User: The target is a colicin E3-like ribonuclease domain-containing protein from Bdelloidea, possibly just one domain of it: MQPSESAVWTKLKPWRGAVKRDDAGDLYQWDYTHGDIEVYNSRGEHKGCIDPTTGAKTKPPVKGRKITV

The starting binder is a nanobody: EVQLVESGGGLVQPGGSLRLSCAASGVTFKTLAQGWFRQAPGKGREFVATHFKYEGVDRTNYADSVKGRFTISRDNAGNSVYLQMNSLRAEDTAVYYCLFLFVIDPRRRRYKYYWGQGTQVTVSS

The two are predicted to dock like this:
């Protein structure tokens, strides 16, 4: 599935580069290798992964995984 | 073998209502999510609605084009999913597909989509 085909992804607002955000301040990054979406809180701390078709959480948070905010 | 059977489609006038049902049988896996998609002639498949649990809480998501008019629900066992469609418009005309996302191997976090055969909804005067 390509990012443009995901309503979960396309409804998100642009933020920085390839990273998008929602109204709650969570940050989203498309994982081209696995075809899912990485989710981070507003501080850049990993919250897990979601399914791009349904939005359901598929993977738990990974300790120490972060993105720069 | 998992089988999904949709029902409840038909012909309805603009402003009318329909209720779609989708029953899953042969299920031995836990349901992660359920949803509805639709496909109009000559177009790609379009997201309509999903229901899933997030941190123990039921959550729903709707396409902007149907928000406020359509409601997704499910039975307590999670083997059936429903779509209540109100205030129907001509642009809602499509084949509607139900979707289940199952956890097929929780240890390896393997998931699989199952799609129904589709049910036709036609909104015409």
């Amino acid at each position: 599935m390509q990012p443009s085909e995901s309503a979960v992804w396309t409804k998100l607002k642009p933020w920085r580069g390839a990273v998008k955000r929602d109204d709650a301040g969570d940050l989203y990054q498309w994982d081209y290798t696995h075809g899912d979406i990485e989710v981070y809180n507003s501080r850049g701390e990993h919250k897990g992964c979601i399914d791009p078709t349904t939005g359901a959480k598929t993977k738990p948070p990974v300790k120490g995984r972060k993105i720069t905010v | 073998e998992v089988q999904l059977v949709e029902s409840g489609g038909g012909l309805v006038q603009p402003g009318g209502s329909l209720r779609l049902s989708c029953a899953a049988s042969g299920v031995t896996f836990k349901t992660l999510a359920q949803g509805w998609f639709r496909q109009a002639p000559g177009k790609g498949r379009e997201f309509v609605a999903t229901h899933f649990k997030y941190e123990g809480v039921d959550r729903t998501n709707y396409a902007d084009s149907v928000k406020g008019r359509f409601t997704i629900s499910r039975d307590n066992a999670g083997n059936s999913v429903y779509l209540q469609m109100n205030s129907l418009r001509a642009e809602d005309t499509a084949v509607y597909y139900c979707l289940f996302l199952f956890v097929i191997d929780p240890r390896r976090r393997r998931y699989k989509y199952y799609w129904g055969q589709g049910t036709q909804v036609t909104v015409s005067s």

Where do they meet?

Reply: Mainly along target residues D51 to K59, a strand end and the following loop. The binder's three variable loops, CDR1 to CDR3, gather around this stretch, while its framework residues F37 and F47 touch target T53 and A7. Numbering is sequential along each chain and follows no antibody scheme. All structures and binding effects here are computed, not measured, and may be mistaken.

User: What does R to Y at position 109 of the binder do?

Reply: It is predicted to be helpful. In CDR3, the arginine lies against target K59, while the tyrosine covers both K59 and P60. A ring plausibly suits the lysine's carbon chain and the proline, and it avoids pairing two positive charges. This becomes the running best.

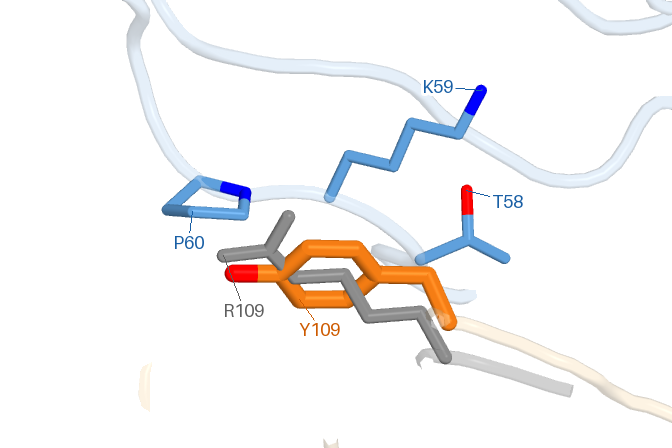
R to Y at position 109 beside target T58, K59 and P60, with the old side chain gray, the new one orange and target residues blue. Dashes in these pictures mark polar contacts in a single prediction; the text follows the consensus of the predictions, so the two can differ.

User: And Y to V at position 109?

Reply: The prediction is harmful. Valine only grazes target T58 and K59 and loses P60, suggesting that a small hydrophobic group lacks the reach needed here. Tyrosine stays.

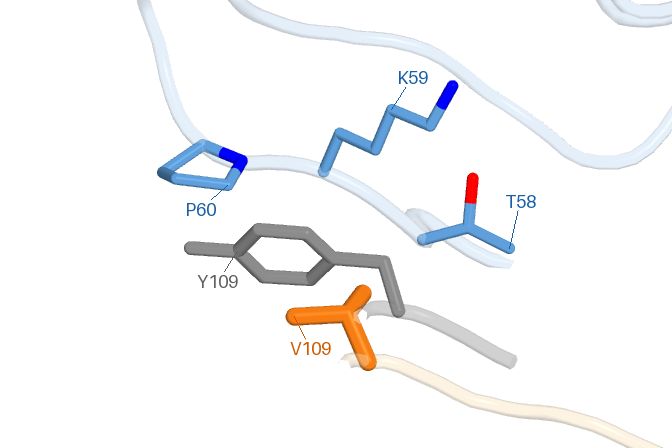
Y to V at position 109, with target T58, K59 and P60.

User: How about K to Y at position 53?

Reply: This CDR2 substitution is predicted to be harmless, with no real gain. Either side chain just brushes target A56 and K57, so its identity probably matters little. The running best keeps lysine.

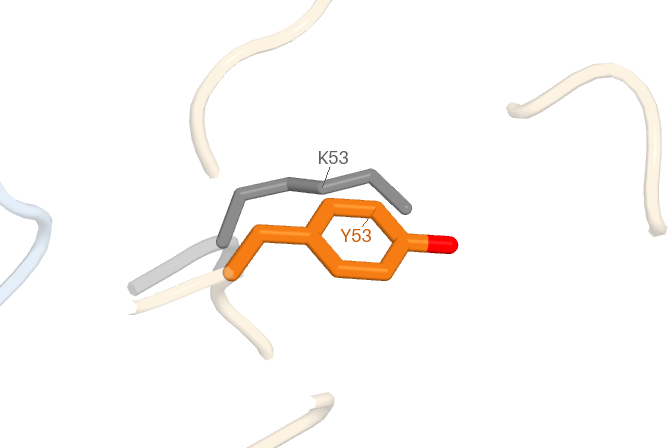
K to Y at position 53, with no target residue near enough to draw.

User: What about its neighbor, F to N at position 52?

Reply: That is also predicted to be harmless. Phenylalanine rests against target G55 and A56, and asparagine retains only A56, apparently at little cost in this design. With nothing gained, phenylalanine remains.

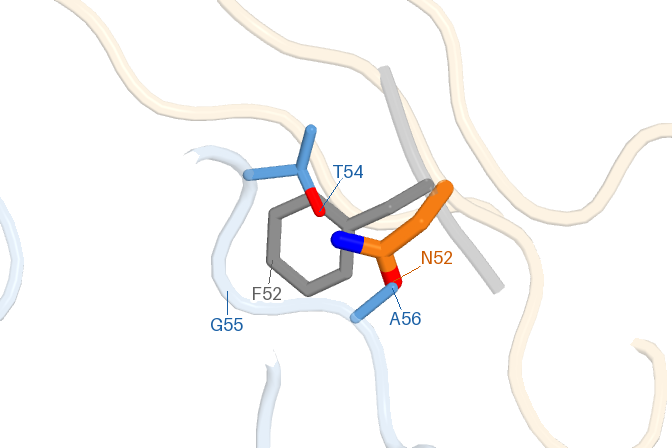
F to N at position 52, with target T54, G55 and A56.

User: Suppose a trial combines A to E at position 33, Y to F at position 54 and Y to W at position 111.

Reply: Together they are predicted to be very harmful, and the binder has no reliable placement. Beforehand, its A33 touches target T54, its Y54 meets target I50 and K57, and its Y111 hydrogen-bonds to the backbone of target T58. Crowding a charge into the alanine's space or losing either tyrosine hydroxyl could matter, but the causes cannot be separated. All are dropped.

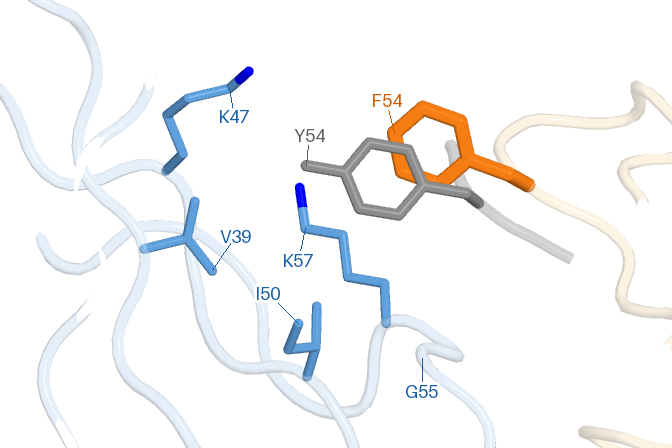
Y to F at position 54, with the variant laid onto the earlier pose beside target V39, K47, I50, G55 and K57.

User: What does Y to E at position 54 do alone?

Reply: It is predicted to be harmful. The tyrosine's packing against target I50 and K57 gives way to a salt bridge with K57 and contact with target P61, and the binder sits differently. The charge pair seems a poor trade for the ring, so tyrosine stays.

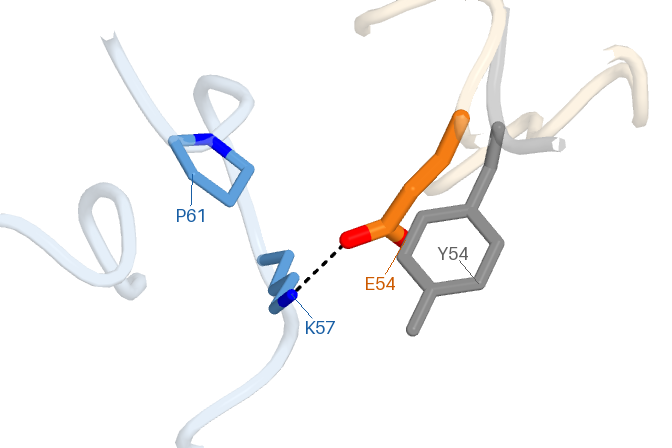
Y to E at position 54, with the old binder laid onto the new pose near target K57 and P61.

User: And E to W at position 55?

Reply: This one is predicted to be very helpful. Glutamate makes a salt bridge with target K57, whereas tryptophan spreads across target V39, K47, G48, I50 and K57 and hydrogen-bonds to the K47 backbone. Covering that patch of hydrophobic groups and lysine carbon chains probably outweighs the lost charge pair.

Elsewhere, binder K53 gains a backbone-to-backbone hydrogen bond with target K57, and binder Y54 and N61 bond to target Y28 and K11, respectively. Some contacts go, including the bond from binder Y111 to target T58. This is the new running best.

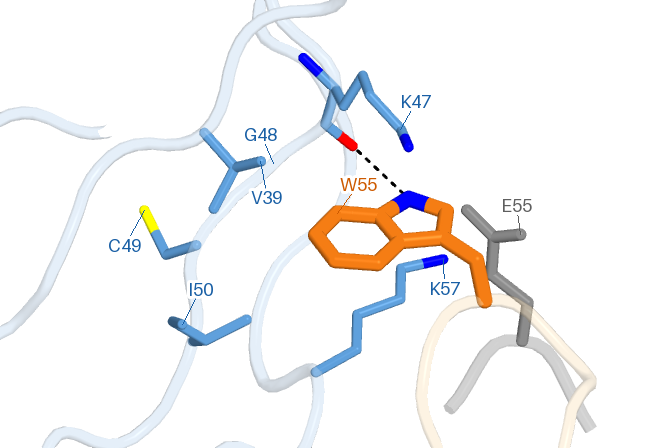
E to W at position 55, with target V39, K47, G48, C49, I50 and K57.

User: What happens with L to K at position 99?

Reply: A very harmful effect is predicted. This CDR3 leucine only skims target T53 and T54, yet with lysine no dependable arrangement of the complex emerges. The slight contacts do not explain that, though the leucine may support the binder's own structure. It is retained.

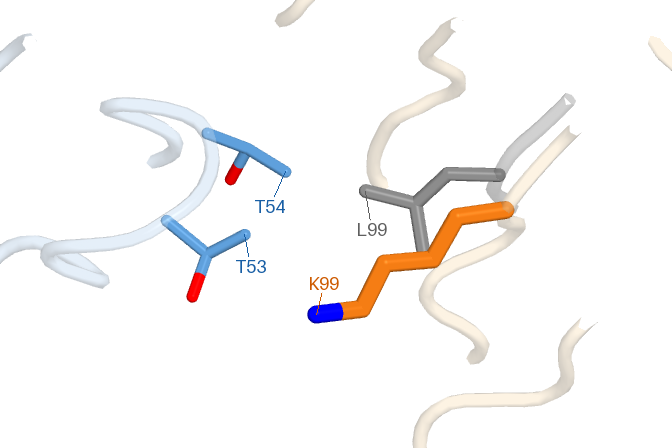
L to K at position 99, with target T53 and T54.

User: How does Y to D at position 54 fare?

Reply: It is predicted to be very harmful. Tyrosine here hydrogen-bonds to target D26 and Y28 and leans on I50, while aspartate merely grazes target K57. Binder W55 also loses its contact with target V39 and its bond to K47, and the backbone bond from binder K53 goes. Despite some contacts returning elsewhere, a short acid seems unable to brace this loop as the ring does. Tyrosine stays.

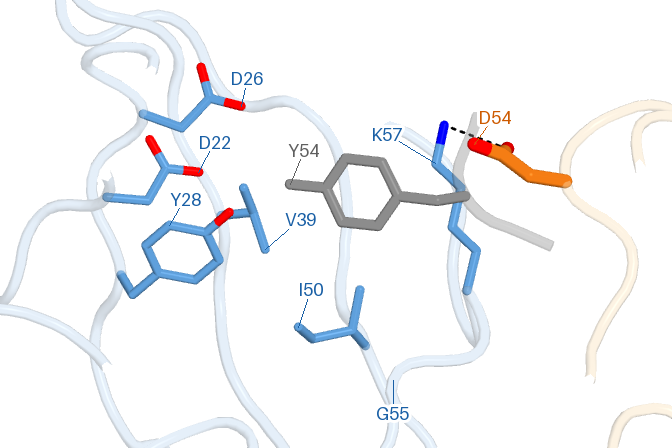
Y to D at position 54, with target D22, D26, Y28, V39, I50, G55 and K57.

User: What if F to N at position 52 is tried on the current running best?

Reply: This time it is predicted to be harmful. Phenylalanine now spans target T54, G55 and A56. Asparagine keeps A56 and bonds to the T54 backbone, but covers less, and binder T50 stops packing against target T54. The ring may matter more with W55 in place, so a substitution's effect can depend on its neighbors. Phenylalanine is kept.

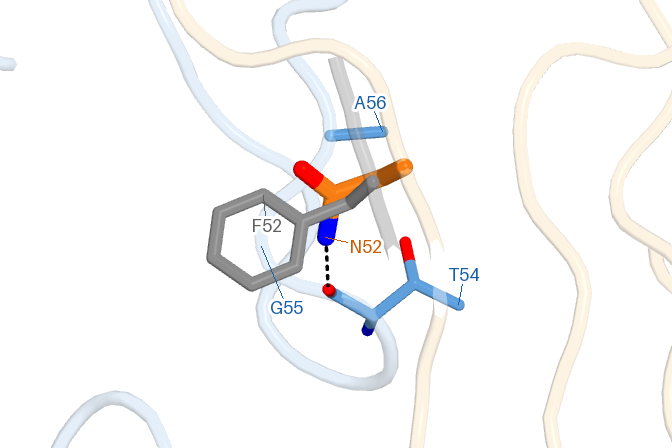
F to N at position 52, with target T54, G55 and A56.

User: What about L to Y at position 32, R to P at position 107 and Y to K at position 111 together?

Reply: The combination is predicted to be helpful. Position 32, in CDR1, only brushes the target before and after, and position 107 has no lasting contact either way. At 111, tyrosine rests on target T58. Lysine keeps that contact, forms salt bridges with target D36 and D51, and bonds to the G35 backbone.

Binder L101 and V103 also gain packing against target T54 and T58, respectively, while binder Y113 loses its bond to target T53. A positive charge beside acids is an appealing explanation, but no substitution is isolated. All three enter the running best.

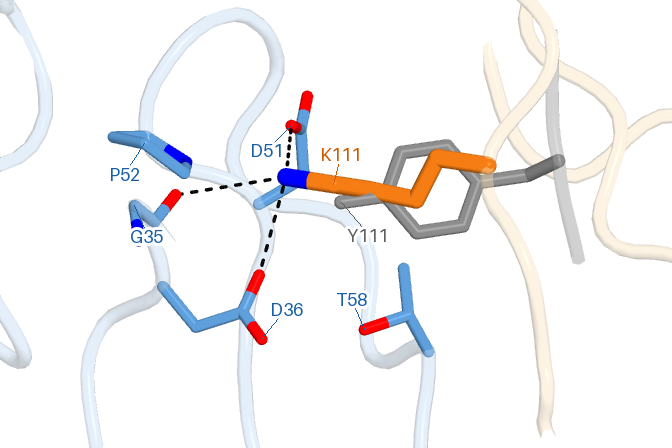
Y to K at position 111, with target G35, D36, D51, P52 and T58.

User: Now take F to P at position 52, W to D at position 55 and Y to K at position 113.

Reply: The set is predicted to be harmful. Proline touches the same target residues as phenylalanine. Aspartate forms a salt bridge with target K57 but gives up the rest of the tryptophan's patch. At 113, in CDR3, lysine trades tyrosine's packing for a salt bridge with target D51 and a bond to T53. Lost aromatic coverage may be the cost, though no single substitution can be blamed. None is kept.

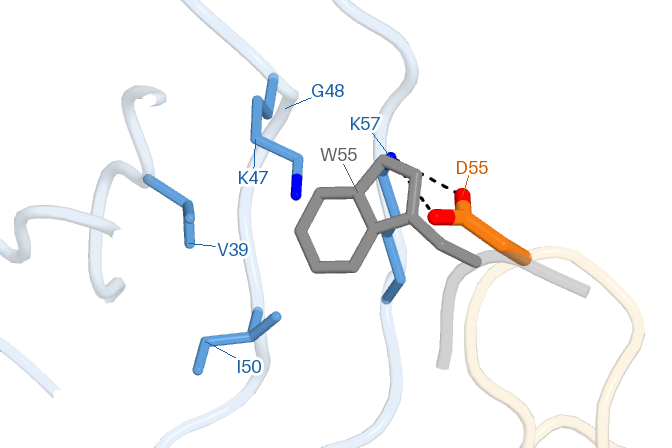
W to D at position 55, with target V39, K47, G48, I50 and K57.

User: And V to M at position 103?

Reply: Harmful is the prediction. Valine sits against target T58, while the longer, more flexible methionine finds no stable contact. Binder K111 also loses its hold on target D36 and T58, so the compact valine may help organize this part of CDR3. It stays.

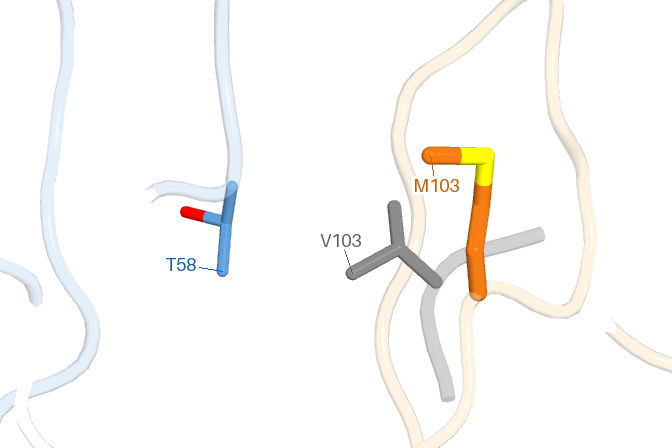
V to M at position 103, with target T58.

User: What does L to D at position 101 do?

Reply: It is predicted to be very harmful, leaving the binder's placement uncertain. Leucine nestles against target D51 and T54. Aspartate would remove that hydrophobic cover and put a negative charge beside D51, which is probably repulsive. Leucine remains.

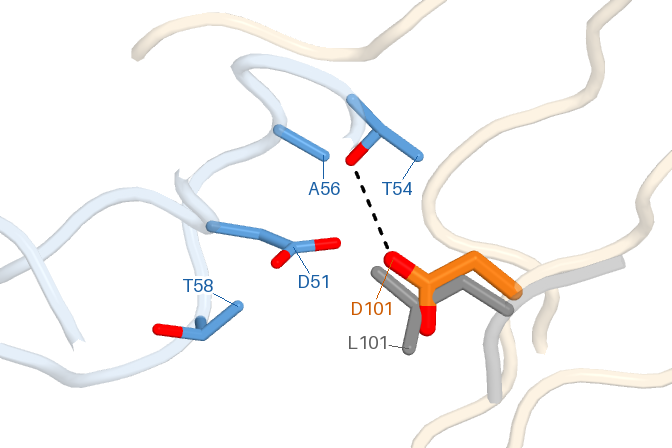
L to D at position 101, with target D51, T54, A56 and T58.

User: How about F to Y at position 52, L to F at position 99 and Y to T at position 113?

Reply: As a group they are predicted to be very harmful. Tyrosine at 52 preserves the old contacts, and phenylalanine at 99 presses on target T54, which leucine only skims. Threonine at 113 loses the tyrosine's hold on target D51 and T53. Binder F47, T50 and L101 also lose contacts. Crowding near target T54 or the missing ring could contribute, but neither is tested alone. The running best is unchanged.

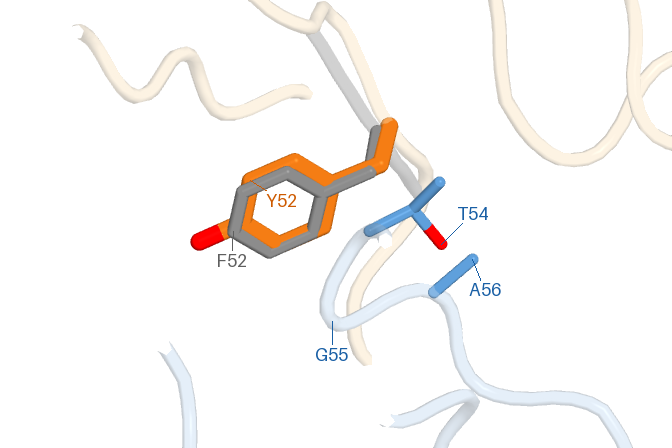
F to Y at position 52, with target T54, G55 and A56.

User: And R to K at position 108?

Reply: The swap is predicted to be harmless. Both side chains are positive and only graze target K59 from CDR3. A backbone hydrogen bond from binder Y62 to target K11 appears without a clear benefit, so arginine stays.

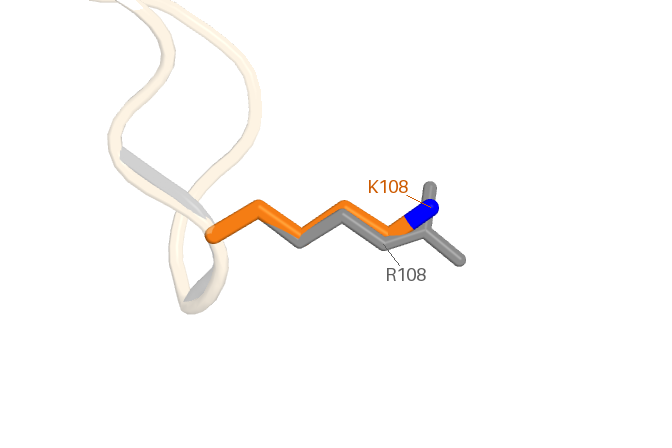
R to K at position 108, with no target residue near enough to draw.

User: What about L to Q at position 101?

Reply: Glutamine is predicted to be harmful. It keeps leucine's contacts with target D51 and T54 and adds hydrogen bonds to both, but binder T50 loses its bond and packing with target T54. Taken with the aspartate result, this suggests the spot prefers a nonpolar side chain. Leucine is retained.

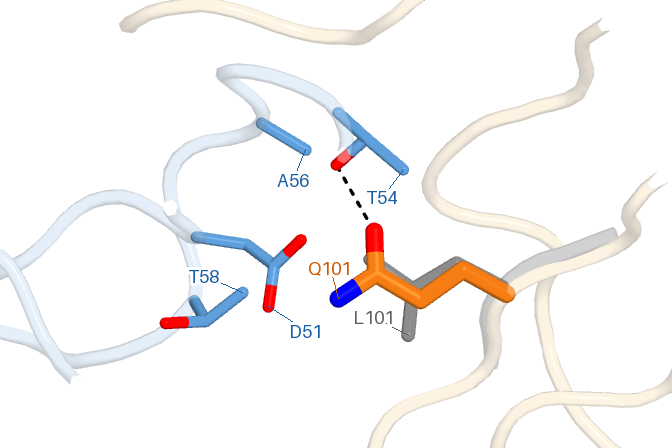
L to Q at position 101, with target D51, T54, A56 and T58.

User: What comes of Y to G at position 32, Y to W at position 54 and K to R at position 111?

Reply: This trial is predicted to be very harmful. Glycine loses the tyrosine's faint contact. Tryptophan at 54 abandons target Y28 and I50 for the stretch from K57 to P60. Arginine keeps the salt bridge with target D51 and adds a bond to the H34 backbone, but loses D36. Binder F47, T50 and F52 also shed contacts. The interface seems to shift, with no one cause identifiable, and all three are discarded.

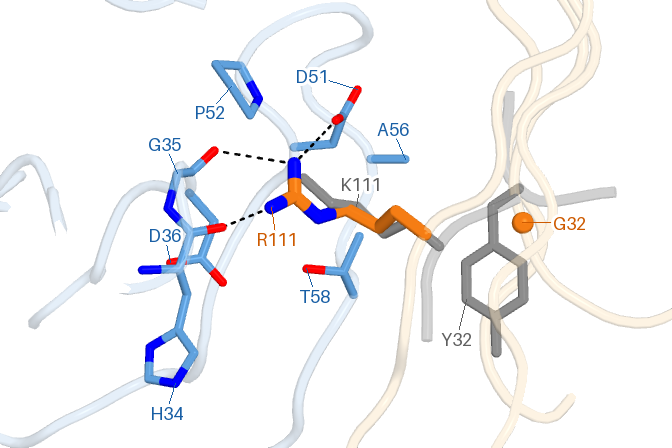
K to R at position 111 and Y to G at position 32, with target H34, G35, D36, D51, P52, A56 and T58.

User: Which design is best overall?

Reply: The one carrying Y32, W55, P107, Y109 and K111. Its predicted binding is far better than the start's, and its interface is modelled with confidence: EVQLVESGGGLVQPGGSLRLSCAASGVTFKTYAQGWFRQAPGKGREFVATHFKYWGVDRTNYADSVKGRFTISRDNAGNSVYLQMNSLRAEDTAVYYCLFLFVIDPPRYRKKYYWGQGTQVTVSS

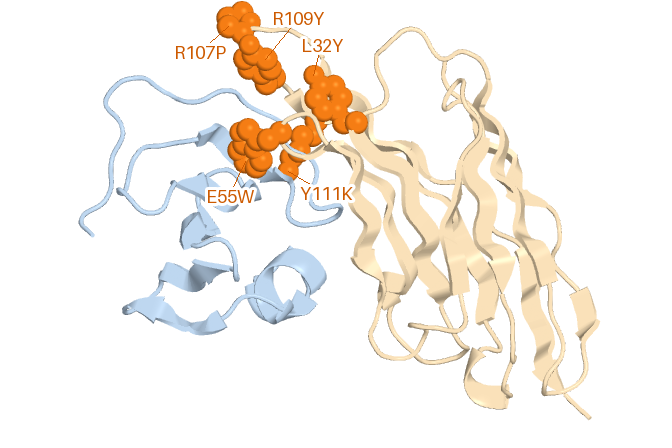
The whole final complex, with the target pale blue, the binder pale orange and side chains that differ from the start as orange spheres.

User: So what does this target want from a binder?

Reply: The predictions favor aromatic coverage from CDR2: tryptophan at 55 over the target's V39, K47 and I50 patch, tyrosine at 54 reaching target Y28, and phenylalanine at 52 along target T54 to A56. Binder T50 and the K53 backbone add hydrogen bonds to the target loop.

In CDR3, they favor leucine at 101 against target D51 and T54, compact valine at 103 against target T58, and tyrosine at 109 over target K59 and P60. Lysine at 111 beside target D36 and D51 and tyrosine at 113 beside D51 and T53 also fit, though the evidence for both comes from combined substitutions. Binder positions 53 and 108 tolerate the replacements tried.

The predictions argue against acids at binder positions 54 and 55, lysine at 99, polar side chains at 101, methionine at 103 and a small side chain at 109. Here, a new salt bridge or hydrogen bond tends not to repay the loss of well-fitted packing.